# Tuning a minibinder against ribonuclease P protein

Target, the ribonuclease P protein component from Bacteroidota: MVLKEKFTFKKAERLKSRKRIEQLFREGKHFFQYPFKVYFKASSPDGSIHRGAPLQAGVGVSSRNFKKAVERNRVKRVVRECYRLQKSPLHEQLLKSGHNLDLFFIYTARELPDFPVLKEKLQLILSRLILLINEKNTPDI

Starting minibinder, 70 residues: PPPSRAEQRSEFRDIYDVMEADAEDGGDGAADIDEDADEDTVDEDGFYLFSRKQALAMIERLRELMKELQ

Predicted complex (target, then binder):
Amino acid sequence: MVLKEKFTFKKAERLKSRKRIEQLFREGKHFFQYPFKVYFKASSPDGSIHRGAPLQAGVGVSSRNFKKAVERNRVKRVVRECYRLQKSPLHEQLLKSGHNLDLFFIYTARELPDFPVLKEKLQLILSRLILLINEKNTPDI
Amino acid sequence: PPPSRAEQRSEFRDIYDVMEADAEDGGDGAADIDEDADEDTVDEDGFYLFSRKQALAMIERLRELMKELQ
């Protein structure tokens, strides 16, 4: 169970509703690190803590870059797999700090991802997020 | 410093574009997503998926936000 929980999402890890995503985009911050535009919002628990969902993520791919739904879905699946394999260090940092982090990745490249390459690129982004969170102890970057 | 109105509007446009694709695809393109669900759907990989209904609602909201920033 322990190893499986490190690489799977629970129901509580879902990024909730359009209101959460709206708050991420209105109040959060973003940066670009090829091939992703990364939106993120860190927040303190509000007293009604959901311990099973400190880290939630979504991914988007525009029809401007990929005309076929099958291509957009393949990009999303590769991104999700890369994220699933590498999110645990970030998740554990959030548990230690007691903060939540909402993420949204926009894939901006026009080529289909190569798994090893995308995995490396995403690892760099997740490591950057760890540094940003740790540097100010959950800054509003 | 906080983003300018033009920068924030541009960010909302980028998100709008990906939500349009999700509305067409039914979120992550999974045929088993309940398009009438009021709650977020998470696939077995744990990523948040928008149903078509939720994606369309986000599109309408993003359009309003971009109008506020014009």

The target's site combines hydrophobic and aromatic residues (I21, F25, Y39, F104), an accessible strand at A57, and many basic side chains. The binder covers it with two helices, short strands and loops. All structures and outcomes here are computed predictions, with nothing measured experimentally.

Each round modifies the reference, meaning the best design so far. Residues belong to the binder unless marked as the target's.

## Round 1: E11N

Problem: In helix 1, E11 hydrogen-bonds to target H30 and Y39 and forms a salt bridge with target K37. What does E11N do?

Solution: Predicted binding is stronger, and this becomes the reference. The pose shifts, with N11 hydrogen-bonding to target Y39 and the backbone of target F25. The shorter amide may let the helix settle better, as E7 and D14 gain hydrogen bonds to target H30 and Y39, respectively.

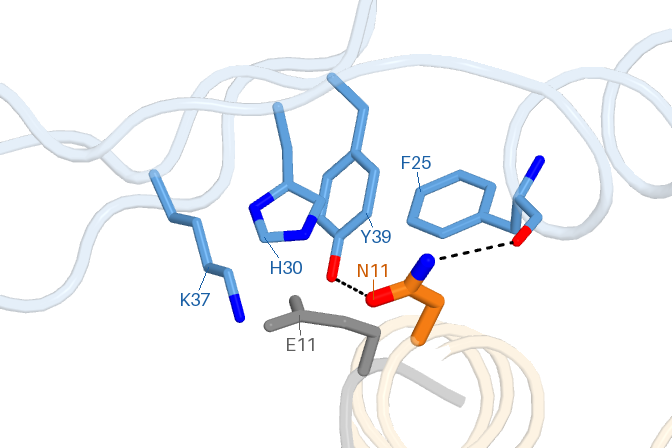
E11N, with the old side chain gray, the new one orange, and target F25, H30, K37 and Y39 blue. Dashes in these pictures mark polar contacts in a single prediction; the text follows the consensus of the predictions, so the two can differ.

## Round 2: D45A

Problem: Loop residue D45 has no stable target contact in the reference. Does D45A matter?

Solution: The predicted effect is neutral, so the reference stands. A45 rests against target R84 and D28 pairs with target K76, without evident benefit.

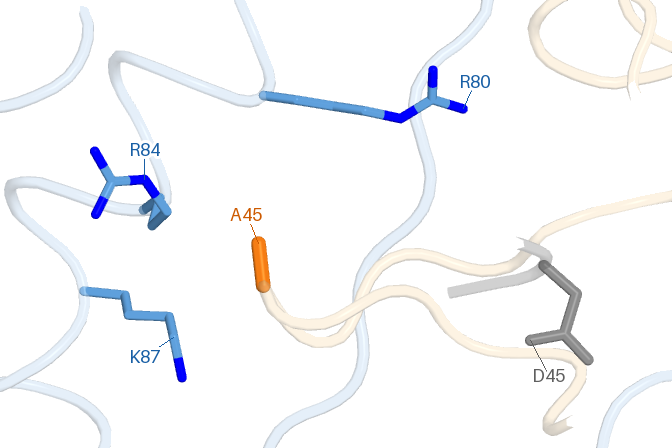
D45A near target R80, R84 and K87.

## Round 3: F50Y + L65E

Problem: Loop residue F50 lies against target I21 and F104, and L65 in helix 2 touches target E22. How does F50Y + L65E fare?

Solution: It brings a large predicted loss and is dropped. No reliable pose emerges. A hydroxyl in a hydrophobic patch or repulsion between glutamates could be responsible, but this round cannot separate them.

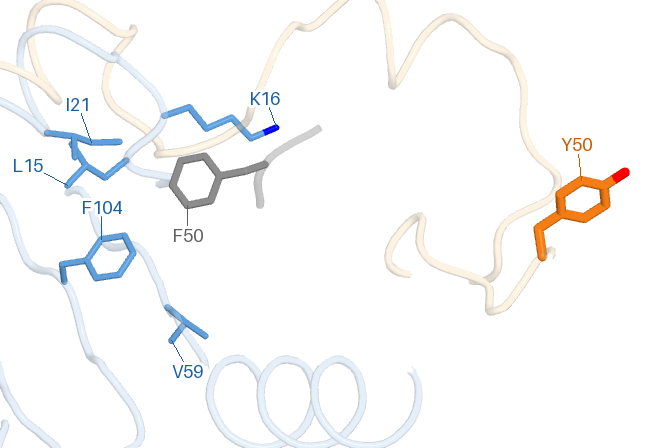
F50Y overlaid on the earlier pose, near target I21, V59 and F104.

## Round 4: D14L

Problem: D14 in helix 1 pairs with target K37 and hydrogen-bonds to target Y39. What follows from D14L?

Solution: Predicted binding is weaker, so D14 stays. Leucine contacts target Y39 and I106, which apparently cannot repay the lost salt bridge and hydrogen bond.

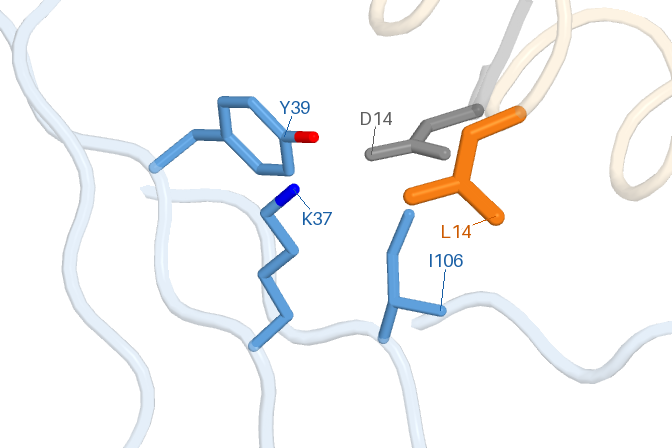
D14L beside target K37, Y39 and I106.

## Round 5: Q8W

Problem: Q8 in helix 1 leans on target R26. What is expected of Q8W?

Solution: The predicted effect is strongly negative, and Q8 remains. Tryptophan only grazes target F25 and R26, and the pose shifts. Its bulk probably fits poorly here, despite new contacts elsewhere.

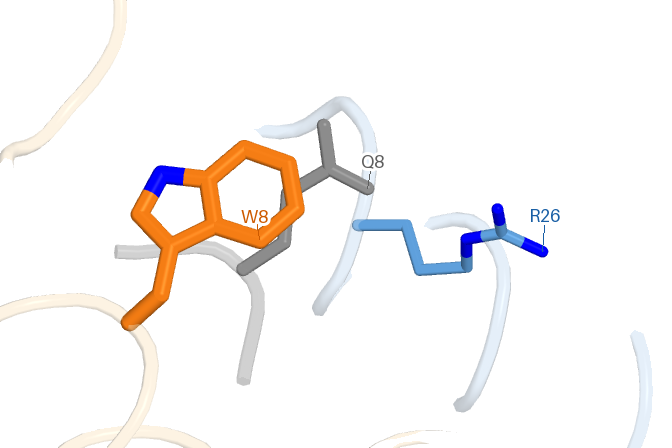
Q8W beside target R26.

## Round 6: I15L

Problem: I15 in helix 1 sits against target I21, F25 and F104. How does I15L compare?

Solution: It gives a predicted gain and is carried forward. In a shifted pose, L15 touches target I21 and F25, F12 reaches target E22, and E44 and D45 gain backbone hydrogen bonds. Leucine branches farther from the backbone, which may suit both the helix and this hydrophobic patch.

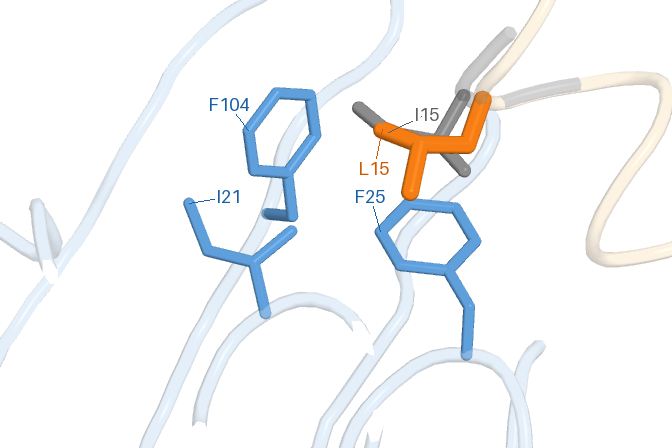
I15L among target I21, F25 and F104.

## Round 7: F12V

Problem: F12 in helix 1 spans target E22, F25 and R26. What does F12V change?

Solution: The substitution is expected to reduce affinity and is discarded. Valine merely brushes target R26, and backbone hydrogen bonds to target R14 disappear. It seems too short to cover this target helix.

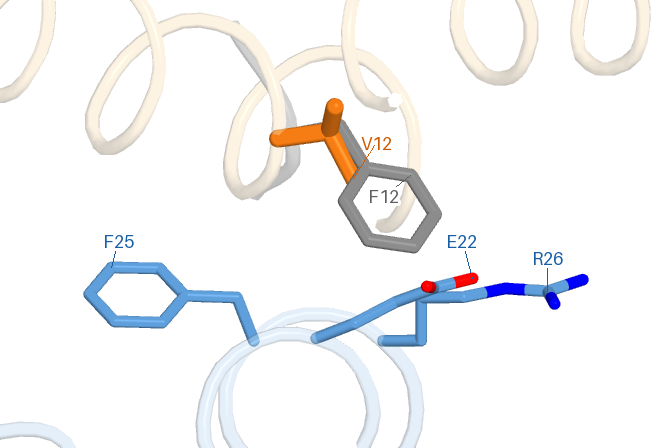
F12V facing target E22, F25 and R26.

## Round 8: E44D

Problem: Loop residue E44 makes a backbone hydrogen bond with target R14. What happens with E44D?

Solution: Predicted binding is about the same, and E44 stays. Backbone bonds at positions 44 and 45 are lost, suggesting that they contribute little.

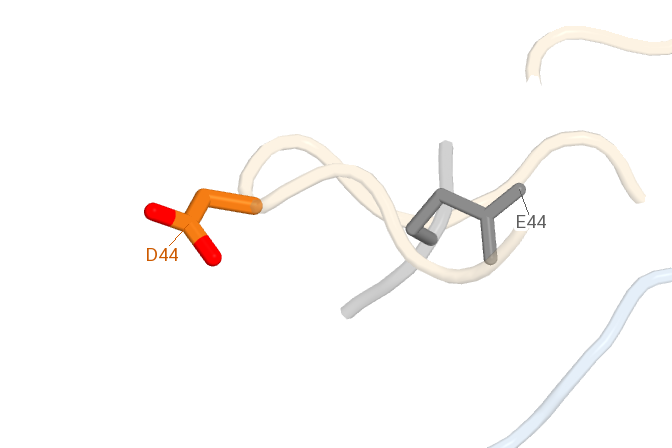
E44D, with no target residue close enough to draw.

## Round 9: E39Y

Problem: Loop residue E39 lacks a consistent target partner. Does E39Y alter the prediction?

Solution: There is no clear predicted change, so the reference holds. Tyrosine also finds no lasting contact, which probably explains the result.

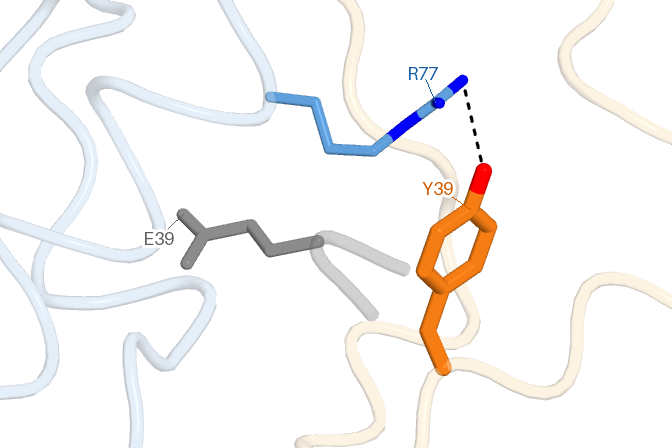
E39Y with target R77.

## Round 10: D22I + F47M

Problem: D22 in helix 1 forms a salt bridge with target K76. F47 in strand 2 contacts a target patch including A57, V59, V79, R80 and Y83. What does D22I + F47M do?

Solution: The predicted effect is positive, and both enter the reference. The pose shifts: M47 retains much of the patch, I22 hardly meets target K76, and D28 pairs with target K76 and R80. Flexible methionine may fit better, or removing D22 may free the lysine for D28. Neither substitution is tested alone.

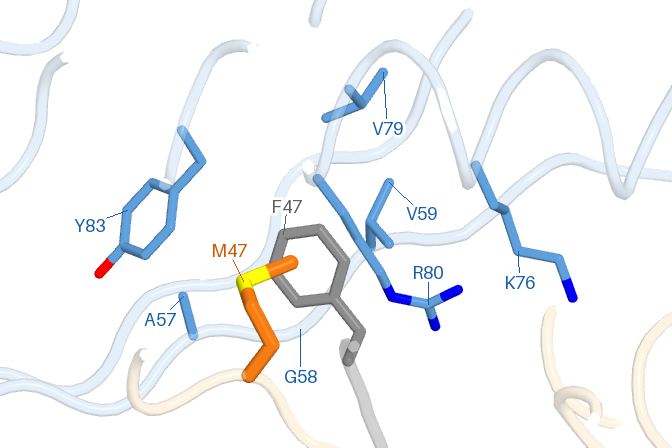
F47M among target A57, V59, R80 and Y83.

## Round 11: K67R

Problem: K67 in helix 2 makes no persistent target contact. What about K67R?

Solution: Predicted affinity holds level, and K67 is retained. Arginine keeps the charge and likewise finds no partner.

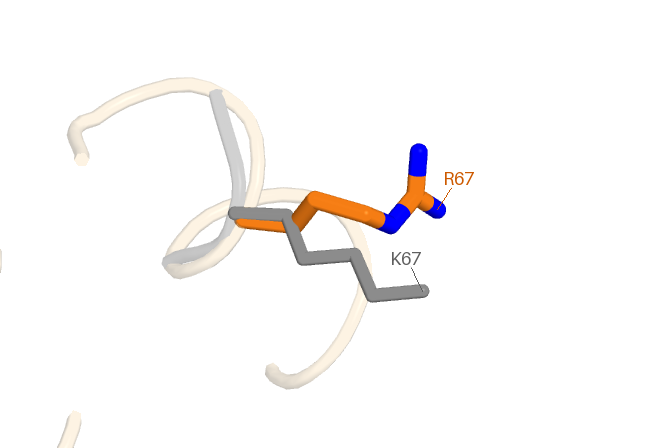
K67R, with no target residue in drawing range.

## Round 12: M58I

Problem: M58 in helix 2 touches target I21. How does M58I fare?

Solution: The predicted effect is negligible, leaving the reference unchanged. Isoleucine meets target R18 instead, apparently an even trade.

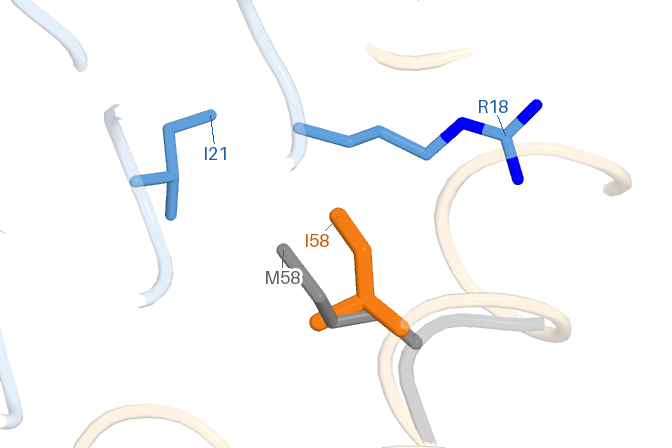
M58I near target R18 and I21.

## Round 13: L65A

Problem: L65 in helix 2 rests on target E22. What comes of L65A?

Solution: Predicted binding is similar, and L65 stays. Alanine only skims target E22 and R26, so leucine's bulk seems dispensable. Whether the glutamate of round 3 is tolerated remains open.

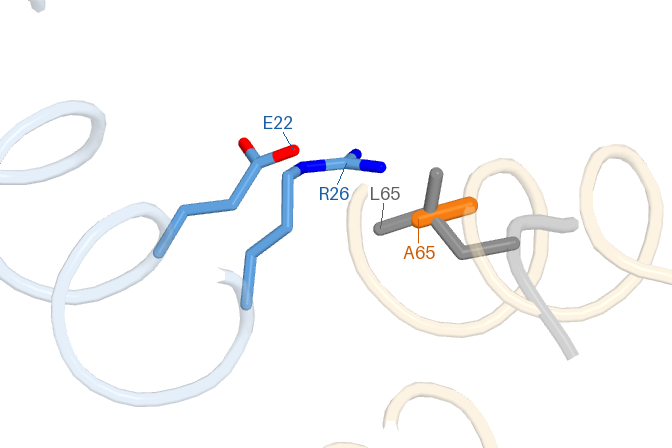
L65A near target E22 and R26.

## Round 14: D36I

Problem: Loop residue D36 has no regular target partner. What does D36I bring?

Solution: Neither gain nor loss is predicted, and the reference stands. Isoleucine also stays unengaged, presumably lacking a hydrophobic surface within reach.

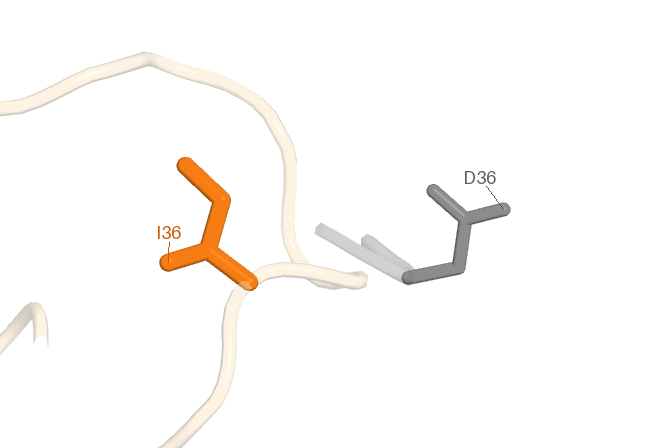
D36I, with no target residue near enough to show.

## Round 15: D40P

Problem: In the reference, loop residue D40 holds no stable target contact. What does D40P bring?

Solution: It is expected to enhance affinity and is adopted. P40 lies against target S17, while E39 now hydrogen-bonds to the backbone of target S17 and R18. Proline may hold the loop in a shape that suits this end of the target helix.

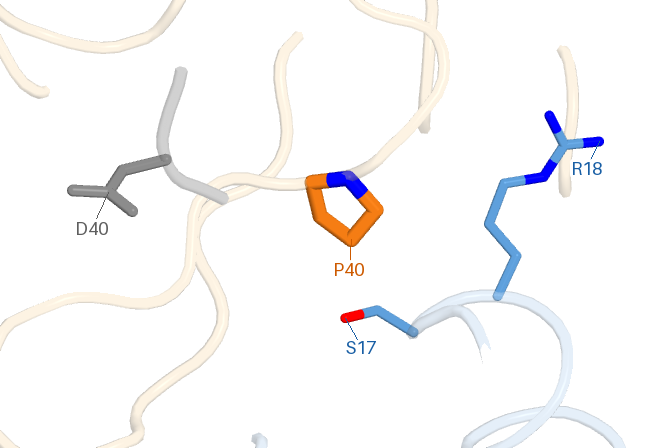
D40P beside target S17 and R18.

## Round 16: E39G + I59V

Problem: E39 bonds to the backbone of target S17 and R18, while I59 in helix 2 has no lasting target contact. How does E39G + I59V compare?

Solution: Predicted binding is essentially unchanged, so neither is kept. Glycine loses those bonds, while P40 reaches target I21. The gain in round 15 may therefore owe more to proline itself than to the bonds from E39.

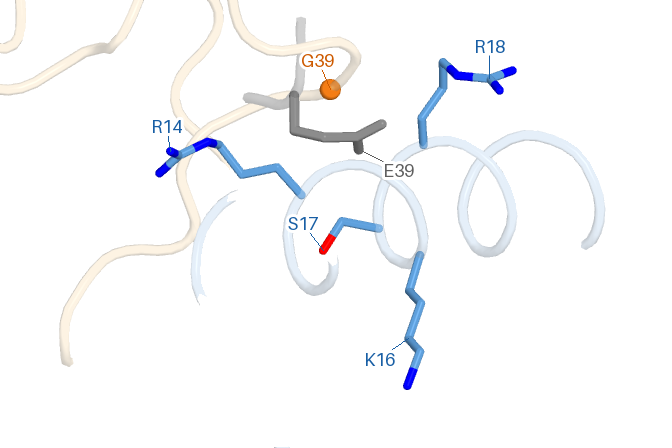
E39G near target R14, K16, S17 and R18.

## Round 17: G46F

Problem: G46 in strand 2 pairs backbone to backbone with target A57. What is the effect of G46F?

Solution: The prediction is about even, and G46 remains. Phenylalanine preserves the pairing and touches target A53 and Q56, but Y48 loses its hydrogen bond to target Q56. These changes may cancel.

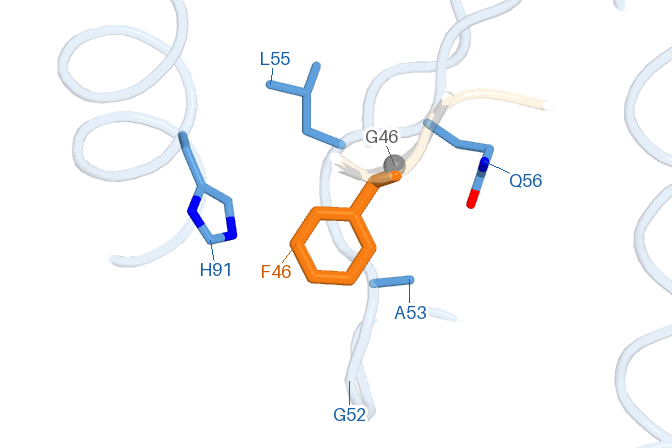
G46F near target A53, L55 and Q56.

## The best design and what the target wants

The best design comes from round 15 and carries E11N + I15L + D22I + D40P + F47M. Its predicted binding is far stronger than that of the start, with a confidently modelled interface.

Final sequence: PPPSRAEQRSNFRDLYDVMEAIAEDGGDGAADIDEDADEPTVDEDGMYLFSRKQALAMIERLRELMKELQ

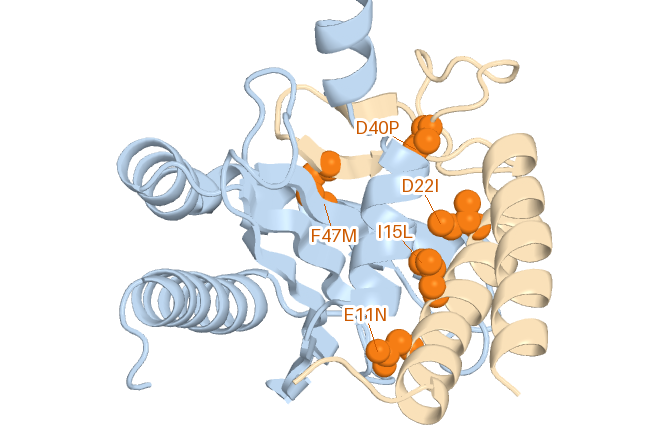
The final complex, with the target pale blue, the binder pale orange and the substituted side chains as orange spheres.

The predictions favor a first helix that covers target I21, F25 and F104 with well-fitted hydrophobic groups: an aromatic ring at position 12, leucine at 15, and the untested V18. Beside them, they favor a short amide at 11 and an acid at 14, facing target Y39 and K37.

Elsewhere, the favored model pairs the backbone of G46 and Y48 with target A57, sets proline 40 against target S17, and offers acids to target R64, R72, K76 and R80. Methionine 47 and isoleucine 22 are favored as a pair.

The predictions argue against great bulk at 8, a small side chain at 12, a hydrophobic replacement at 14, and F50Y combined with L65E. The substitutions tried at 36, 39, 44, 45, 46, 58, 59 and 67, like alanine at 65, make little predicted difference.